# Fitting a nanobody to a ketoacyl reductase

Let's begin with the surface our nanobody covers on 3-ketoacyl-(acyl-carrier-protein) reductase. Helices present methionines, tyrosines and other hydrophobic side chains, while neighbouring loops offer exposed backbone and several acidic residues.

Here is the target: MDELLSDKVAVITGGSSGIGRTIAKTFAEEGADIVVADVREDAREGGPPTHELISEETDSEATYVDCDVTEPDDLEASVEAAERYGGIDIMVNNAGIFRGEDFLDVSEREYDQLMDVNVKGVFFGAQAAAKRMVANGGGSIINLSSVAGLEGTGEYVTYCTSKGAVRLMTYALADKLGPEGVRVNAIHPGVIETAMTTDDVAIVGTEEGEMYEQMIPSRRFGTPTDVANGALYLASDLADYVTGESLVLDGGLTNTG

And here is our starting nanobody: QVQLQESGGGLVQAGGSLRLSCAASGSISRMSPLGWYRQAPGKQRELVAAINYHGYTYYANSVKGRFTISRDNAANTVYLQMNSLKPEDTAVYYCNVMRVGVNGDYKQYWGQGTQVTVSS

Computed backbone of the complex, before any changes:
């Protein structure tokens, strides 16, 4: 079988953990060399750093770059690091944070913190990648939004705002960059079961989780691999005519009934 | 700030029927199920039935075939039709909204409860 990303170079923000780590590994298994751009080198879920895992388990090359996506200079440096593998072909703007809130009590500082990561980081990550891609005749930019960018909830208004902004930013960038051979698409994950644990109440393994799964058409939560496979499609030449698209990976949760 | 108001509880003979209503107000995501829990004296609160905006339902095994949950989206109201009631259905019934975060965490919001008593 031919590898879908042979000779491609990908930069993945938030690539040390969770969905980003799984995207990085999936792309490397398909022949891409990887720049892992993250504020931390070690995986939150444990195991070796993502770039070391890739070097040990695939024929691909990988490196880690310390990157705070709220700092445009760090995003530029992450894209520059891809030059060691021949220059960026794929940008995955995956870094993001989630916070529940009471809208009436949201401070300006809390708003700015979330927007800086989820919107500013995507905007300038896309900009850094696009400058190189335009100069080199094309590429693929993939922005991680959410089903919260499609349907709002009052429980996390700032988060929904940020993911809606990523969605429309994606459409505007696709229009701007399409003539330059750069495709720009968004992924909208639903509820994704990760290996990481938190102090919050987790739904997996409870009767509430069983109930919620029955309300998803596919009758299960998504996995990081489900998201990574969607990203792989969008990054590959199989998606050559796909730009300005919102790929919804939610098991049918939002659009059916 | 979700607000939940239950009604329709009361006393009924075994084999009888009741319909519970819950009016929900405030901001509720279309992805957040509305439902019913119950708590009998000396027991833990247990899930009875739930329904989402699109009409997908869940029922506890103890009530399948006897209880029907439905939703009026325009009125933002959920109903629990309880048929063939048994004395073991005696409990305080609570309306519930469950918010599931995209990270897989959840929180629950509760009404005040309404008493259902089934006499033999």
């Amino acid at each position: 079988m031919d590898e879908l990303l042979s000779d491609k170079v990908a930069v993945i923000t938030g690539g040390s953990s969770g969905i980003g780590r799984t995207i990085a590994k999936t792309f490397a298994e398909e022949g891409a060399d990887i720049v892992v751009a993250d504020v931390r080198e070690d995986a939150r879920e444990g195991g070796p750093p993502t770039h070391e895992l890739i070097s040990e388990e695939t024929d691909s090359e990988a490196t880690y770059v310390d990157c705070d996506v709220t700092e445009p200079d760090d995003l530029e440096a992450s894209v520059e690091a891809a030059e060691r593998y021949g220059g960026i072909d794929i940008m995955v703007n995956n870094a993001g944070i989630f916070r529940g809130e009471d809208f009436l009590d949201v401070s300006e500082r809390e708003y700015d913190q979330l927007m800086d990561v989820n919107v500013k980081g995507v905007f300038f990550g896309a900009q850094a990648a696009a400058k190189r891609m335009v100069a080199n005749g094309g590429g693929s930019i993939i922005n991680l939004s959410s089903v919260a960018g499609l349907e709002g909830t009052g429980e996390y208004v700032t988060y929904c705002t940020s993911k809606g902004a990523v969605r429309l930013m994606t459409y505007a960038l696709a229009d701007k960059l399409g003539p330059e051979g750069v495709r720009v698409n968004a992924i909208h994950p639903g509820v994704i079961e990760t290996a990481m644990t938190t102090d919050d109440v987790a739904i997996v393994g409870t009767e509430e989780g069983e109930m919620y799964e029955q309300m998803i058409p596919s009758r299960r939560f998504g996995t990081p691999t489900d998201v990574a496979n969607g990203a792989l499609y969008l990054a590959s030449d199989l998606a050559d005519y796909v730009t300005g698209e919102s790929l919804v990976l939610d098991g049918g949760l939002t659009n059916t009934g | 700030q979700v607000q939940l108001q239950e009604s329709g509880g009361g006393l009924v003979q075994a084999g009888g029927s009741l319909r519970l209503s819950c009016a929900a107000s405030g901001s509720i995501s279309r992805m957040s199920p509305l439902g019913w829990y119950r708590q009998a004296p000396g027991k833990q609160r247990e899930l009875v039935a739930a329904i989402n905006y699109h009409g997908y339902t869940y029922y506890a095994n103890s009530v399948k075939g006897r209880f029907t949950i439905s939703r009026d989206n325009a009125a933002n109201t959920v109903y629990l039709q309880m048929n063939s009631l048994k004395p073991e259905d005696t409990a305080v019934y609570y309306c519930n909204v469950m918010r599931v975060g995209v990270n897989g965490d959840y929180k629950q919001y509760w009404g005040q409860g309404t008493q259902v008593t089934v006499s033999s």

Every structure and outcome we discuss is a model's prediction, untested at the bench.

At the start, the binder's P33, A50 and much of CDR2 gather around target M211 and M215. CDR3 reaches toward target F98 and pairs its backbone with target V201 and I203. Apart from F98, the target residues we meet are all numbered above 120, beyond the nanobody's length. Each trial changes the best design so far, which we call the parent.

## Trial 1: S29I, P33F and A50D

We begin with S29I and P33F in CDR1 and A50D in CDR2, and the design scores far below the parent. It cannot be placed reliably, so we reason from the old contacts. S29 rests on target T153, P33 on M211, Y212 and M215, and A50 on M211. A bulky ring and a charge may both be hard to accommodate against those methionines. We keep the parent.

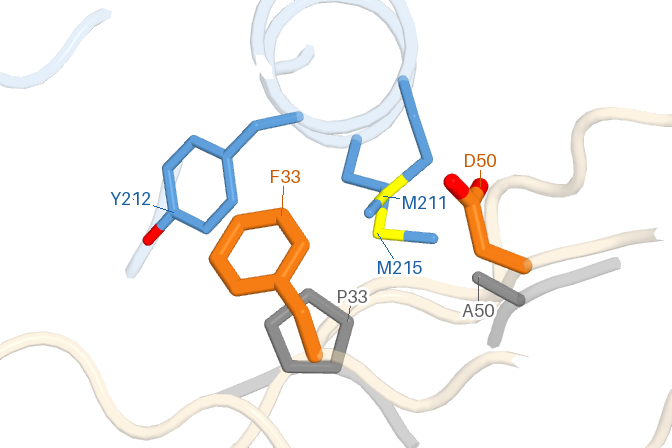
P33F and A50D are laid onto the parent's pose beside target M211, Y212 and M215, with old side chains gray, new ones orange and target residues blue. These views use one predicted model apiece and draw its polar contacts as dashes; a bond that most other predictions lack is treated as absent in the text.

## Trial 2: Y56L and Y58T

Replacing two CDR2 tyrosines, through Y56L and Y58T, is predicted to weaken binding. In the parent, Y56 lies against target M215, P217 and G257 and hydrogen-bonds to T256, while Y58 touches M211 and bonds to E207. The variant's pose is uncertain, but these replacements probably cannot reproduce that combination of reach and polarity. Both tyrosines stay.

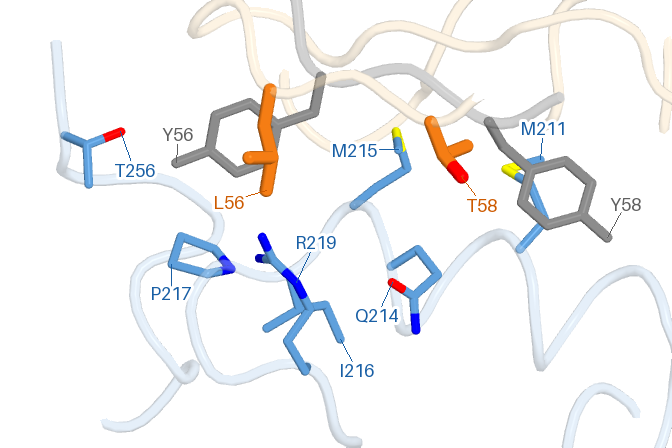
Y56L and Y58T are shown near target M211, M215, P217 and T256.

## Trial 3: M31I, A50K and G101L

With M31I, A50K and G101L, one in each CDR, predicted binding is much weaker. Again no dependable pose emerges. The parent's M31 touches target V147 and L253, and G101 only grazes Y156 and V191. Both charges at position 50 have now accompanied large losses, suggesting that target M211 prefers a small nonpolar neighbour, although neither charge is tested alone.

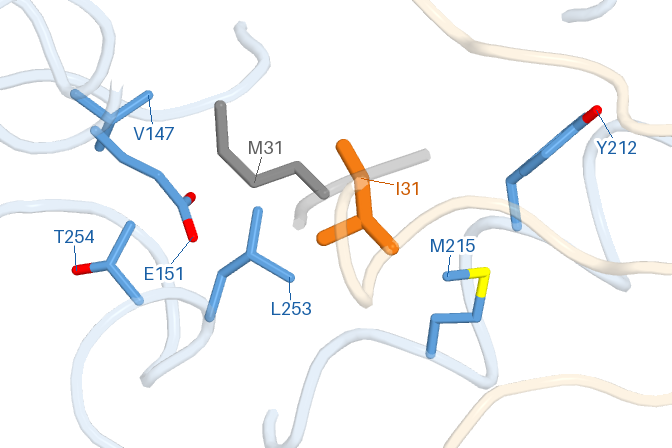
M31I appears among target V147, Y212 and L253.

## Trial 4: M31L and D105S

Next come M31L in CDR1 and D105S in CDR3, which together score above the parent. L31 keeps the backbone hydrogen bond to target Y212 and the contact with L253, but leaves V147. D105 sits near the target's negatively charged D200, and serine keeps that contact without the like charge, plausibly relieving repulsion. Binder R30 also gains a salt bridge to target E151. We carry both changes forward.

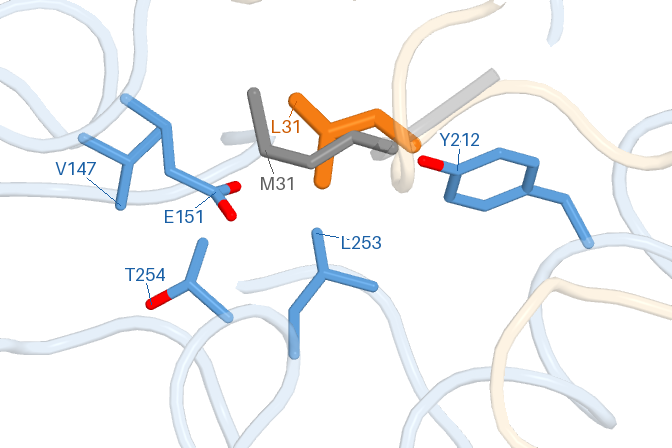
M31L is shown with target V147, E151, Y212 and L253.

## Trial 5: V100L and G104A

Two small enlargements in CDR3, V100L and G104A, give weaker predicted binding. L100 meets the same target residues as valine: V191, I203 and Y212. A104 preserves the backbone bond to target I203 and adds contact with E193. Elsewhere, binder N52 and H54 lose hydrogen bonds, and N103 leaves target F98. The local contacts do not explain the decline; perhaps added bulk shifts the binder. The parent stands.

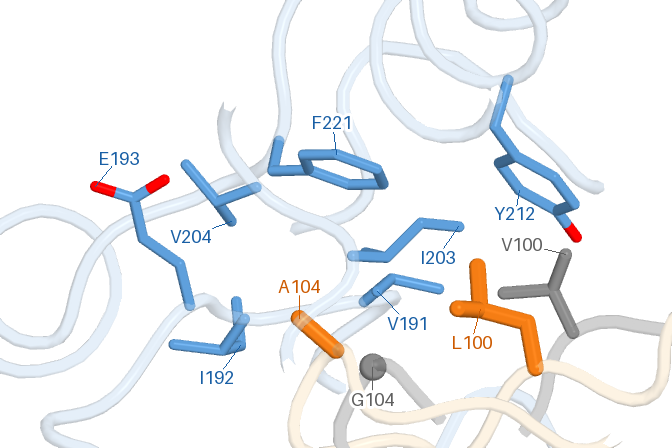
G104A and V100L appear beside target V191, E193, I203 and Y212.

## Trial 6: S29N and Y106S

Pairing S29N in CDR1 with Y106S in CDR3 scores below the parent. N29 gains a hydrogen bond to target T153. But Y106 spreads across target V201, A202, I203 and E208, whereas serine only brushes that stretch and loses the backbone bond to V201. Losing this broad support probably outweighs the new bond, and neither change is kept.

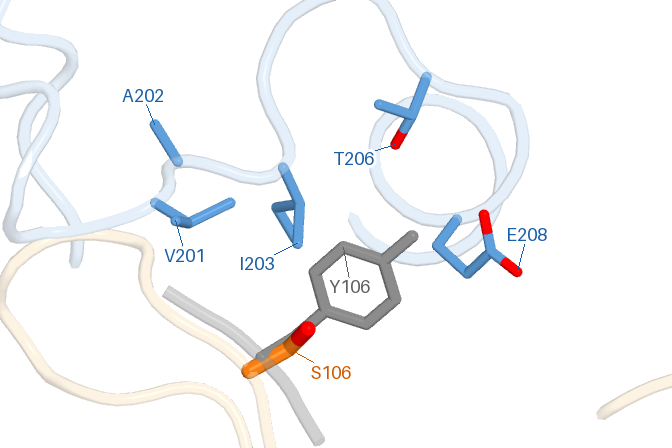
Y106S is shown against target V201, A202, I203 and E208.

## Trial 7: R30F and Y56H

Now R30F in CDR1 and Y56H in CDR2 are predicted to strengthen binding. F30 gives up the salt bridge to target E151 and settles against V147, A148, E151, G152, T153 and T254. H56 retains target M215 and P217, adds L253, T256 and G257, and hydrogen-bonds to T256 and the M215 backbone.

Wider packing appears to compensate for the lost bridge and for binder Y37's lost bond to target E208. We cannot divide the credit, and both changes enter the parent.

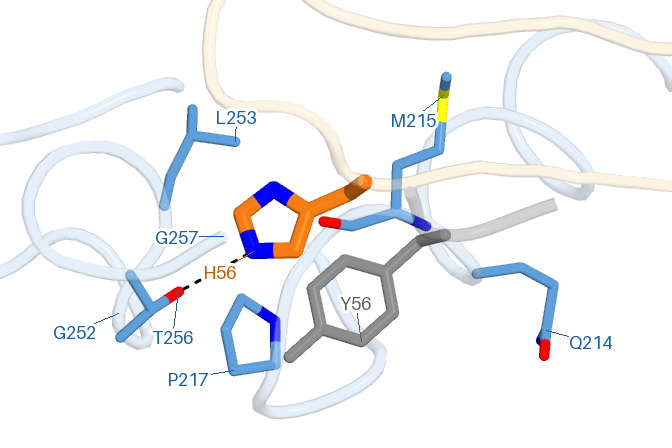
Y56H appears with target M215, P217, L253, T256 and G257.

## Trial 8: S27D and P33F

Within CDR1, S27D and P33F make predicted binding much weaker. D27 loses target G154 and remains beside E155, pairing like charges. F33 adds target M211 to the proline's contacts, yet binder S29 loses its hydrogen bonds to E155 and Y156. Repulsion, or removal of a proline that shapes the loop, could be responsible. Notice that extra contact need not mean a better fit. We discard the pair.

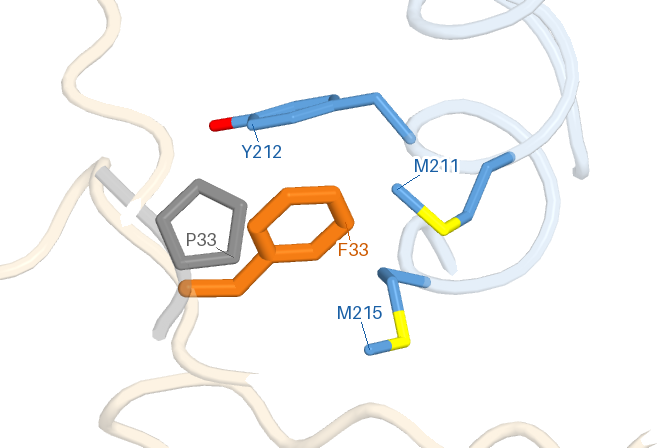
P33F is shown against target M211, Y212 and M215.

## Trial 9: V102F and G104A

Back in CDR3, V102F with G104A scores above the parent. F102 keeps target F98, Y156 and Y159, adds A148, and pairs its backbone with I192. A phenyl ring plausibly suits these aromatic surroundings. A104 again touches target E193, while binder N103 gains a hydrogen bond to D200.

Both changes go forward. Alanine is evidently tolerated here, which makes V100L the likelier liability in trial 5, though the parents differ.

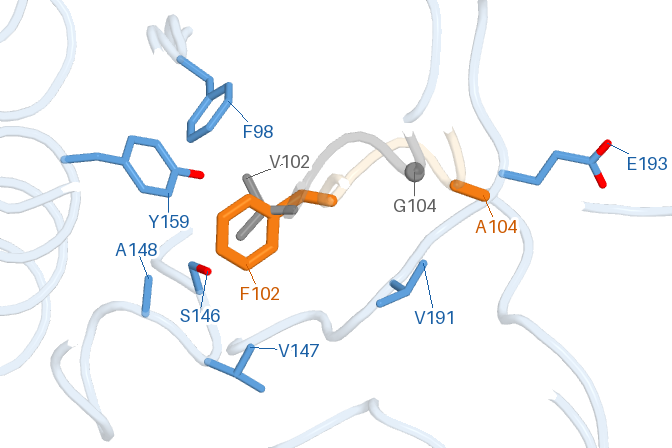
V102F and G104A appear among target F98, A148, Y159 and E193.

## Trial 10: R99P, V100P and N103K

The CDR3 changes R99P, V100P and N103K are predicted to weaken binding greatly. We have no trustworthy pose, but we know what is at stake: R99's salt bridge to target E155, V100's packing against V191 and Y212, and N103's bond to D200. Consecutive prolines restrict the backbone and may distort the whole loop. The parent remains.

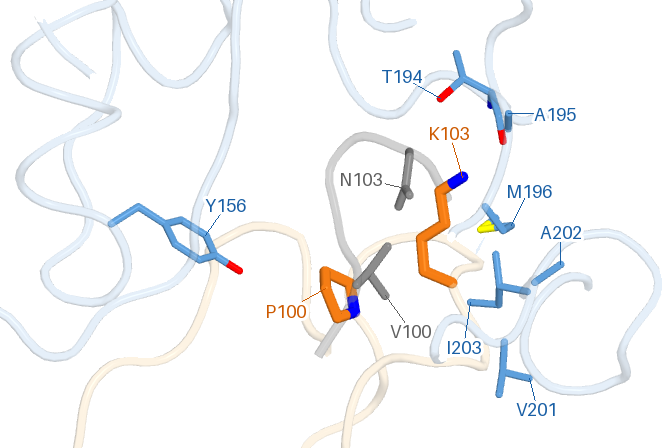
N103K and V100P are laid onto the parent's pose near target Y156, M196, V201 and I203.

## Trial 11: S27Y and F30Y

With S27Y and F30Y in CDR1, the design scores below the parent. The tyrosines hydrogen-bond to the target backbone at G154 and E151, respectively. However, Y30 loses target V147 and A148, and binder H56 loses its bond to M215. The hydroxyl may draw the ring away from its nonpolar partners. We keep neither change.

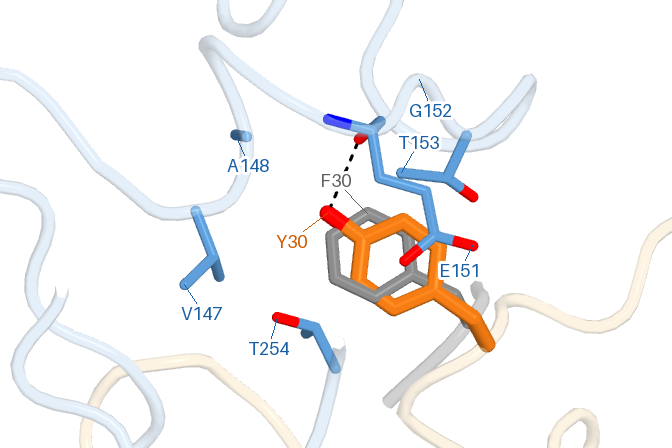
F30Y is shown with target V147, A148, E151 and T153.

## Trial 12: S29D, H54Y and M98L

Predicted binding is stronger with S29D, H54Y and M98L, one in each CDR. D29 trades a backbone bond to target E155 for a hydrogen bond to Y156, and lies against T153, E155 and Y156. Y54 keeps the bond to target E151 but loses those to the L253 and T254 backbone. Binder L98 retains target E208 and leaves M211.

Elsewhere, binder S27 and Y37 gain hydrogen bonds to target E155 and E208. These mixed exchanges offer no single explanation. All three changes go forward.

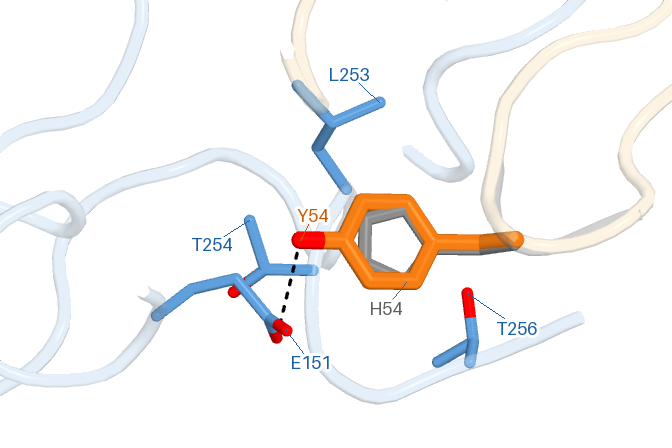
H54Y appears beside target E151, L253, T254 and T256.

## Trial 13: F30L and L31K

The neighbouring CDR1 changes F30L and L31K score far below the parent. L30 holds no lasting contact with the target. K31 bonds to the backbone of target L253 and T256 but abandons V191 and Y212, and binder S27 and D29 lose hydrogen bonds. The loop seems to have lost its seating, so we retain the parent.

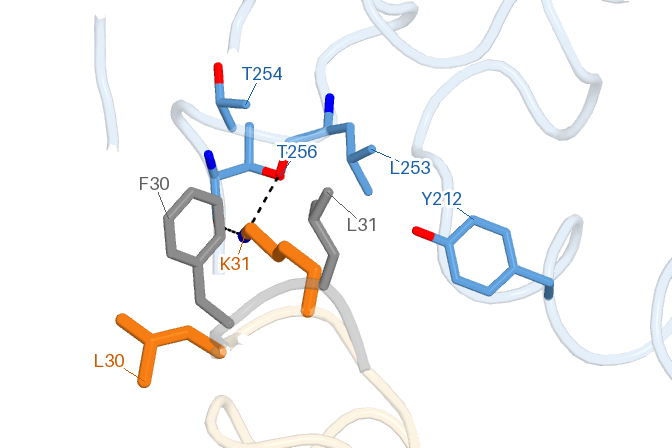
L31K and F30L are shown near target Y212, L253, T254 and T256, with the parent laid onto the new pose.

## Trial 14: D29H and F30K

In the same loop, D29H and F30K are predicted to weaken binding. H29 exchanges the hydrogen bond to target Y156 for a backbone bond to E155. K30 merely skims target E151, G152 and T153, losing V147 and A148. Despite the nearby glutamate, this patch appears to favor a nonpolar ring over a positive charge. Neither change is kept.

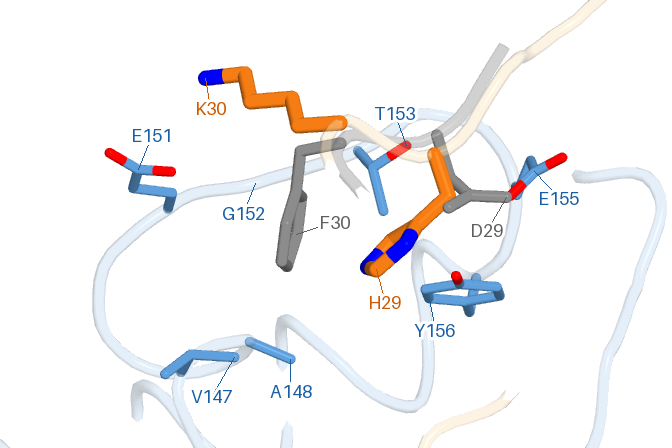
F30K and D29H appear with target V147, E151, T153, E155 and Y156.

## The resulting design

Our best design comes from trial 12 and scores far above the start, with a confidently predicted interface. It carries S29D, R30F, M31L, H54Y, Y56H, M98L, V102F, G104A and D105S.

Its sequence is: QVQLQESGGGLVQAGGSLRLSCAASGSIDFLSPLGWYRQAPGKQRELVAAINYYGHTYYANSVKGRFTISRDNAANTVYLQMNSLKPEDTAVYYCNVLRVGFNASYKQYWGQGTQVTVSS

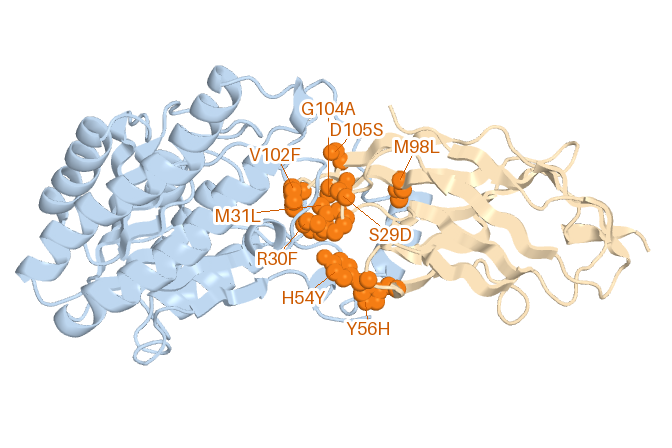
The whole complex shows the target in pale blue and the binder in pale orange, with side chains that differ from the start as orange spheres.

So what does this target want? Our changes come in groups, so each preference is an inference. The predictions favor phenylalanine at binder position 30, against target V147 and A148, and at 102, among target F98, Y156 and Y159. They favor a broad ring at 106, with CDR3's backbone paired to target I192, V201 and I203. Around target M211 and M215, they favor compact P33 and A50, flanked by polar rings at 56 and 58. Nonpolar L31 and V100 meet target V191, R99 pairs with E155, and a neutral residue at 105 suits D200.

The predictions argue against charge at 50, lysine at 30 or 31, bulk at 33 and consecutive prolines in CDR3. Above all, they favor preserving broad packing, even when giving it up would buy a new hydrogen bond.